Client: The target is a type II toxin-antitoxin system MqsR family toxin from Parabacteroides.

Target sequence: MATEDEVSQFLSQFQTKLTIFNIVFVDREKNRNALMELGITSNMRLEIIKNLVVEDYSHTITDNLLYGYGEMWVFGKDLNGEEIYIKISLGKANKSTICISFHKAEQKMAYPYKNN

Starting nanobody: QVQLQESGGGLVQAGGSLRLSCAASGRTDSIDITAWFRQTPGKEREFVAAINLVHGVTLYADSVKGRLTISRGNAKNTVSLQMNVLKPDDTAVYYCAAASMKYLGRFDYWGQGTQVTVSS

Predicted structure:
Amino acid sequence: MATEDEVSQFLSQFQTKLTIFNIVFVDREKNRNALMELGITSNMRLEIIKNLVVEDYSHTITDNLLYGYGEMWVFGKDLNGEEIYIKISLGKANKSTICISFHKAEQKMAYPYKNN
Amino acid sequence: QVQLQESGGGLVQAGGSLRLSCAASGRTDSIDITAWFRQTPGKEREFVAAINLVHGVTLYADSVKGRLTISRGNAKNTVSLQMNVLKPDDTAVYYCAAASMKYLGRFDYWGQGTQVTVSS
Repeated sequence: MATEDEVSQFLSQFQTKLTIFNIVFVDREKNRNALMELGITSNMRLEIIKNLVVEDYSHTITDNLLYGYGEMWVFGKDLNGEEIYIKISLGKANKSTICISFHKAEQKMAYPYKNN
Repeated sequence: QVQLQESGGGLVQAGGSLRLSCAASGRTDSIDITAWFRQTPGKEREFVAAINLVHGVTLYADSVKGRLTISRGNAKNTVSLQMNVLKPDDTAVYYCAAASMKYLGRFDYWGQGTQVTVSS
């Protein structure tokens, strides 16, 4: 599990890279269906991702073989009473960041750095 | 209304050093990221380095890692690119660009560029 400082450093790197190289969303039915199910636009989804904070962090997944994205960072966000599961990656050097998952959480998520 | 001005370009022999500077003026409070790009004739502009002025995070292209350092400059609203162990392949026009984190994939402000020429 990443430390609070490591999460902060990741978010700073992610937001910087996001601004320079933009983001791609993995084309999955669950990701597509989530926008309709949540009643949000793709721009609203982007704003949620841009504004992730350390308190939203849940856990980090290392996956060298399945997607080739390196470490995958999982965050959760409350949107109108719905808990949203967000999985993102920095992606490869000099390439876009990646949103691997953005959908309703299937299980209650843990937030190790959330106060109150 | 932000204006960016590069300085510090010139001619240098391979293995040498140069320090580029990017000075921002105007409504600079909206600038979150300053980046350097470079371009050779007939090629697309390529990313070199960036600094996030909010967090201090830096990013580097793989081709320049370990040789170039981006940092805040000594003067207010300046960013510097220290370029060491220069190679002929580093020859290009270097552009300073600025972005807000409010908008993705867009650098709204660009300097006019400064030529760096590395001779063997």

Consultant: Nothing here is measured in a lab: the structures are computed, and each effect is judged by how a prediction model scores the interface.

Client: Numbering straight along each chain, what does swapping the nanobody's leucine 104 to valine do? That CDR3 residue rests against the target's Leu18, Leu46 and Lys50.

Consultant: Predicted binding is stronger, making this the best design so far. Val104 keeps those partners and adds the target's Asn22, while the binder's Val57 now reaches target Thr16. A shorter, still hydrophobic side chain probably seats more snugly here.

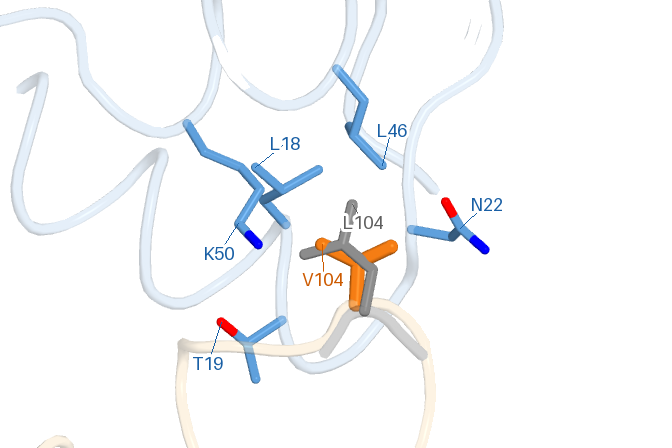
Leucine 104 to valine, with the old side chain in gray, the new one in orange, and target Leu18, Thr19, Asn22, Leu46 and Lys50 in blue. These views use one predicted model apiece and draw its polar contacts as dashes; the discussion ignores those that don't recur across predictions.

Client: With Val104 in place, what about phenylalanine 107 to tyrosine? This CDR3 ring lies against the target's Ile20.

Consultant: Computed binding goes down sharply, so Phe107 stays. Tyrosine still meets Ile20, and the contacts alone don't explain the drop. Its hydroxyl may be poorly accommodated in a nonpolar spot.

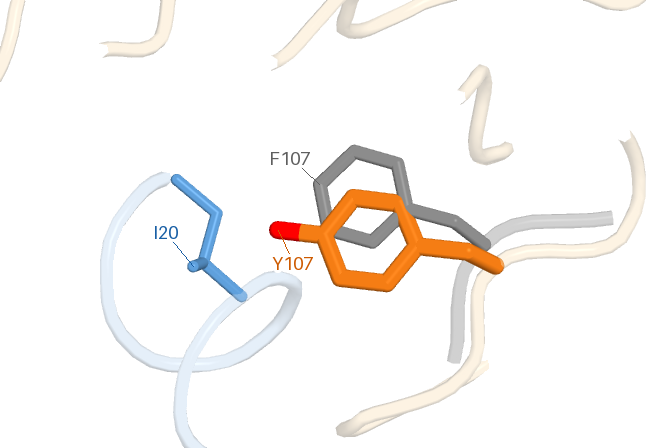
Phenylalanine 107 to tyrosine, beside target Ile20.

Client: And arginine 106 to phenylalanine, also in CDR3? The arginine only grazes the target's Thr19.

Consultant: That design is inferior by the score, and we keep arginine. Phenylalanine is just as marginal to Thr19, so any cause probably lies outside direct contact, perhaps in the lost charge or the loop's shape.

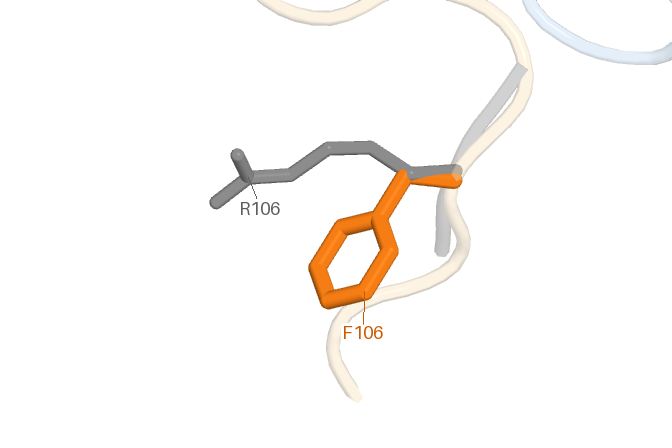
Arginine 106 to phenylalanine, with no target residue near enough to draw.

Client: Methionine 101 in CDR3 leans on the target's Thr19. How does methionine 101 to asparagine fare?

Consultant: Predicted affinity is lower, so methionine remains. Asn101 makes a hydrogen bond to Thr19, but that apparently doesn't replace the fit of a long, flexible side chain.

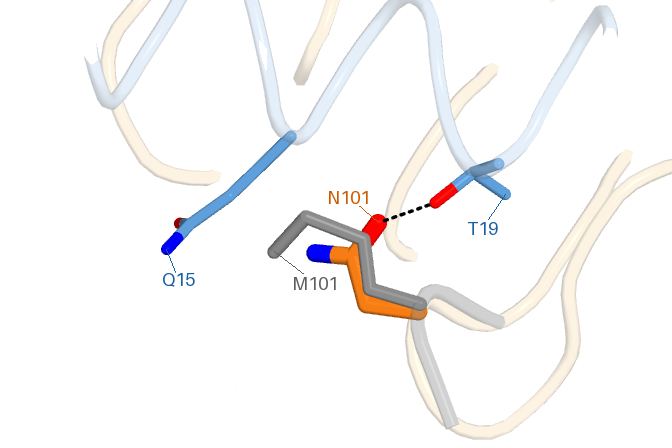
Methionine 101 to asparagine, near target Gln15 and Thr19.

Client: What of alanine 99 to tyrosine? That CDR3 alanine hardly reaches the target's Thr19.

Consultant: Computed binding is about level, and the swap isn't adopted. Tyr99 settles against target Thr19 and Ile20. However, binder Phe47 loses Ile20, Val57 loses Thr16, and Gly105 loses its backbone hydrogen bond to Thr19. The gains and losses seem to cancel.

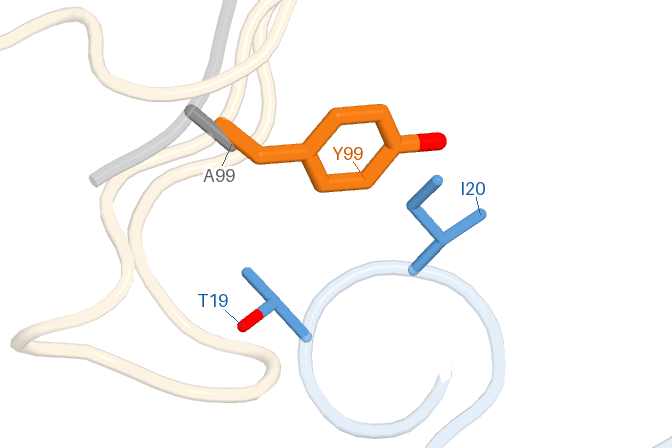
Alanine 99 to tyrosine, beside target Thr19 and Ile20.

Client: In CDR1, isoleucine 33 sits against the target's Thr16, Thr19 and Ile20. What happens with isoleucine 33 to alanine?

Consultant: Predicted binding is weaker, so Ile33 stays. Alanine only brushes Thr19 and Ile20, and binder Val104 loses target Leu46. Elsewhere, the binder's Phe47 reaches target Asn94, Ala50 meets Ile20, and Met101 forms a backbone hydrogen bond to Lys50. These evidently don't make up for the missing hydrophobic bulk.

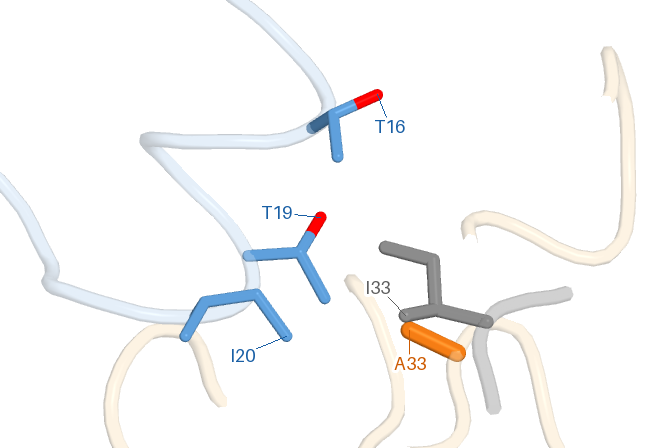
Isoleucine 33 to alanine, facing target Thr16, Thr19 and Ile20.

Client: Back at the binder's ring on target Ile20, how about phenylalanine 107 to aspartate?

Consultant: Predicted affinity is much lower, and the swap is dropped. Asp107 has no lasting contact with the target. Binder Val57 also loses Thr16, and Gly105 loses its hydrogen bond to Thr19. Together with the tyrosine result, this suggests the site prefers a wholly nonpolar side chain.

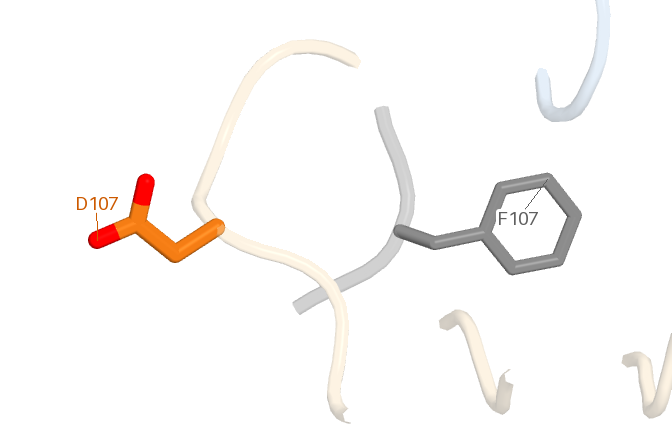
Phenylalanine 107 to aspartate, with the old binder laid onto the new pose and no target residue near enough to draw.

Client: What about glycine 105 to alanine? This CDR3 glycine makes that backbone-to-backbone hydrogen bond with the target's Thr19.

Consultant: The score is essentially unchanged, so we keep glycine. Ala105 preserves the bond and touches target Asn22. There seems to be room for a methyl group, but little reward.

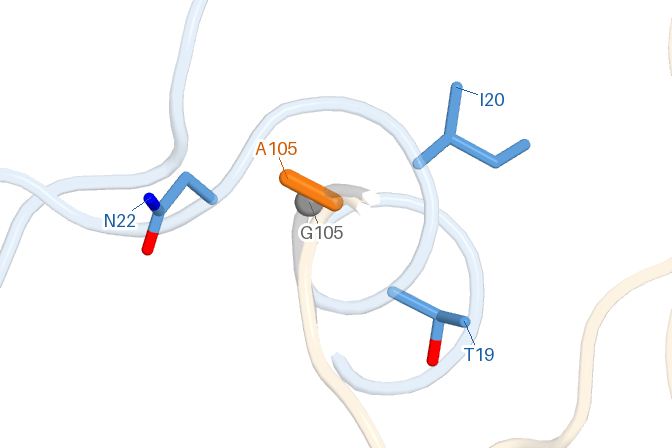
Glycine 105 to alanine, near target Thr19, Ile20 and Asn22.

Client: And serine 100 to asparagine, where CDR3 just skims the target's Thr19?

Consultant: Predicted affinity hardly moves, and serine stays. Asparagine is equally peripheral to Thr19, which probably explains why exchanging these polar residues matters so little.

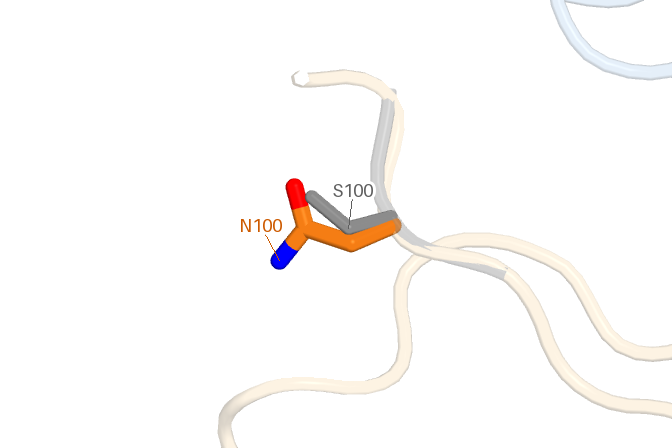
Serine 100 to asparagine, with no target residue near enough to draw.

Client: Returning to the CDR1 residue against target Thr16, Thr19 and Ile20, what does isoleucine 33 to glutamate do?

Consultant: Computed binding goes down steeply, so isoleucine is retained. The model can't place this binder reliably, leaving no contacts to interpret. Burying a charge against Ile20 and the threonines would plausibly cost more than the gap alanine leaves.

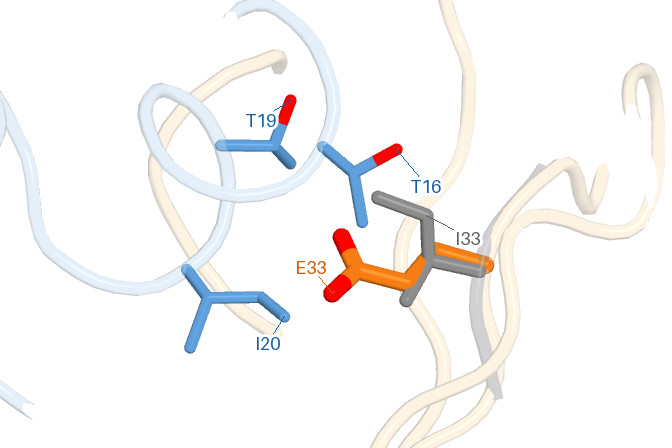
Isoleucine 33 to glutamate, laid onto the earlier design's pose beside target Thr16, Thr19 and Ile20.

Client: Alanine 50 in CDR2 lightly touches the target's Ile20. How does alanine 50 to leucine turn out?

Consultant: It is far inferior by the score, and we keep alanine. No trustworthy bound arrangement emerges. Leucine may simply be too large, crowding Ile20 or the binder's own neighboring side chains.

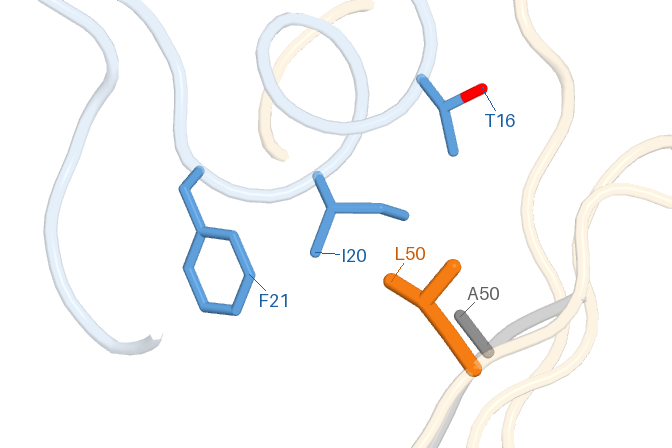
Alanine 50 to leucine, near target Thr16, Ile20 and Phe21.

Client: What about lysine 102 to arginine? In CDR3, the lysine has a backbone hydrogen bond with the target's Lys50.

Consultant: Predicted binding is much the same, so lysine remains. Arg102 keeps the bond, as you might expect when the main chain is involved and the charge is conserved.

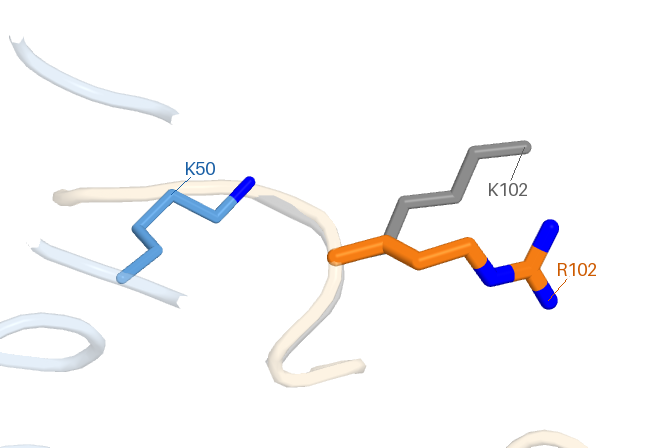
Lysine 102 to arginine, beside target Lys50.

Client: Histidine 55 in CDR2 rests on the target's Ser12. What comes of histidine 55 to leucine?

Consultant: Predicted affinity is higher, and Leu55 joins Val104 in the best design so far. Leucine meets the same Ser12, so no new partner explains the gain. Its shape may fit that part of the target's helix better.

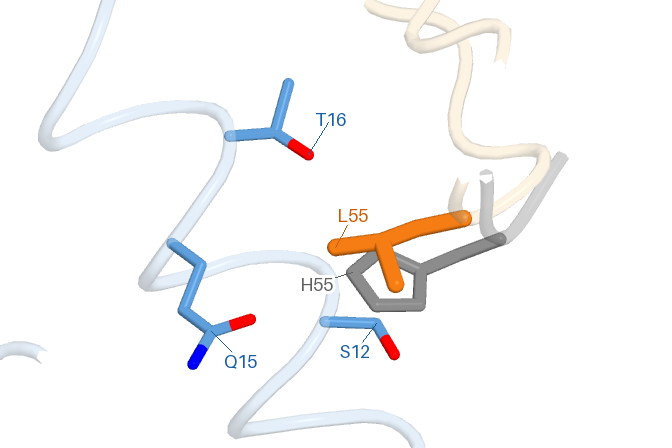
Histidine 55 to leucine, near target Ser12, Gln15 and Thr16.

Client: On that background, what about leucine 59 to tyrosine? This CDR2 leucine lies against the target's Thr16 and Lys17.

Consultant: Computed binding goes down, so Leu59 stays. Tyrosine keeps those partners and adds target Ile20 and Phe21, but the binder shifts. Its Ala50 meets Ile20, while Asn52 and the Tyr60 backbone gain hydrogen bonds to target Ser12 and Asn94, respectively. Meanwhile, binder Ile33 loses Thr19 and Ile20, and Asn52 no longer nestles against Thr16. The larger ring seems to buy its contacts at the expense of more valuable ones.

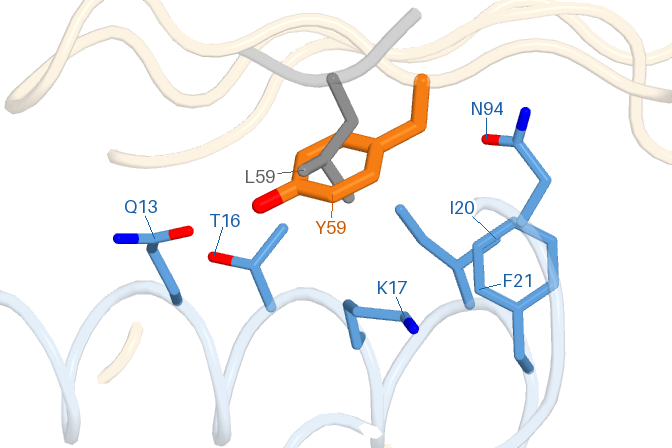
Leucine 59 to tyrosine, among target Gln13, Thr16, Lys17, Ile20, Phe21 and Asn94.

Client: And leucine 55 to isoleucine, at the CDR2 position touching target Ser12?

Consultant: Predicted binding is far weaker, and leucine is kept. Isoleucine still touches Ser12, so the contacts offer no explanation. Hydrophobicity alone seems insufficient: isoleucine branches closer to the backbone than leucine or histidine, which might strain the loop.

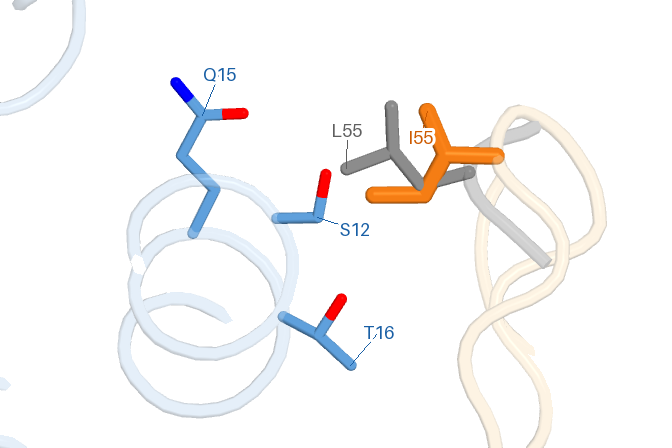
Leucine 55 to isoleucine, near target Ser12, Gln15 and Thr16.

Client: How about methionine 101 to leucine, where CDR3 leans on the target's Thr19?

Consultant: By the score it is greatly inferior, so Met101 stays. Leucine contacts target Gln15 instead of Thr19. Both leucine and asparagine are shorter and branched, suggesting that methionine's reach and flexibility matter.

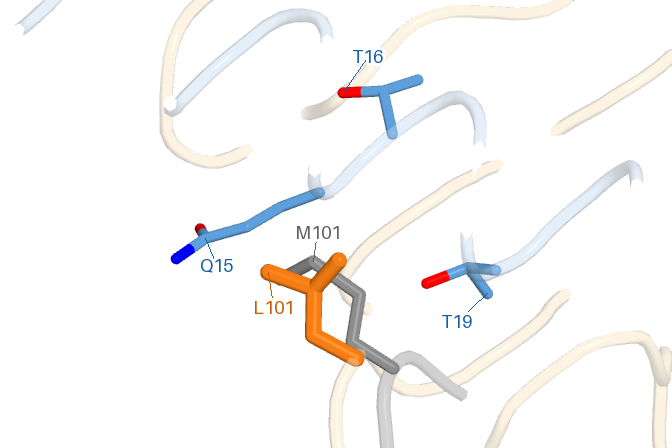
Methionine 101 to leucine, near target Gln15, Thr16 and Thr19.

Client: Which design is best overall?

Consultant: The one combining leucine 104 to valine with histidine 55 to leucine. Its predicted binding is far stronger than the starting nanobody's, and its interface is modelled with confidence.

Final sequence: QVQLQESGGGLVQAGGSLRLSCAASGRTDSIDITAWFRQTPGKEREFVAAINLVLGVTLYADSVKGRLTISRGNAKNTVSLQMNVLKPDDTAVYYCAAASMKYVGRFDYWGQGTQVTVSS

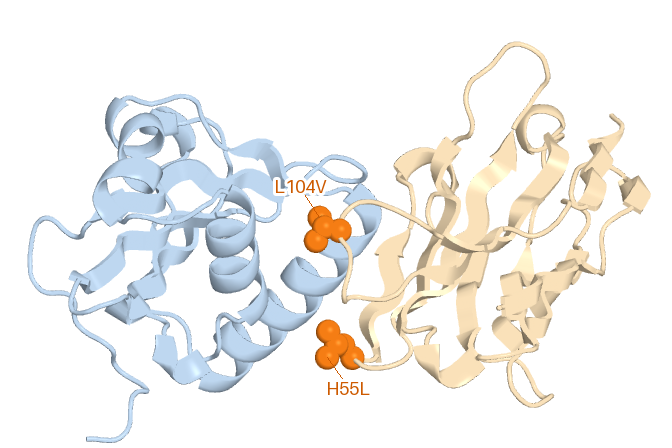
The whole final complex, with the target in pale blue, the binder in pale orange, and side chains that differ from the start as orange spheres.

Client: What does this target want from a binder?

Consultant: The predictions favor closely fitted, mostly nonpolar side chains along its helical stretch from Ser12 to Phe21, especially around Thr16, Thr19 and Ile20. On the binder, that means hydrophobic bulk at Ile33, a plain aromatic ring at Phe107, flexible Met101, leucines at 55 and 59, and a small residue at 50. Compact Val104 suits the patch by target Leu18 and Leu46.

The binder's Phe47, Asn52 and Val57 also make contact, though their own swaps are untested. Backbone hydrogen bonds link binder positions 102 and 105 to target Lys50 and Thr19, and these positions, like 100, tolerate conservative swaps.

The predictions argue against shrinking or charging position 33, adding polarity at 107, enlarging 50 or 59, using isoleucine at 55, shortening 101, and putting phenylalanine at 106. They favor preserving the snug fit around target Thr19 and Ile20 over adding contacts that disturb it.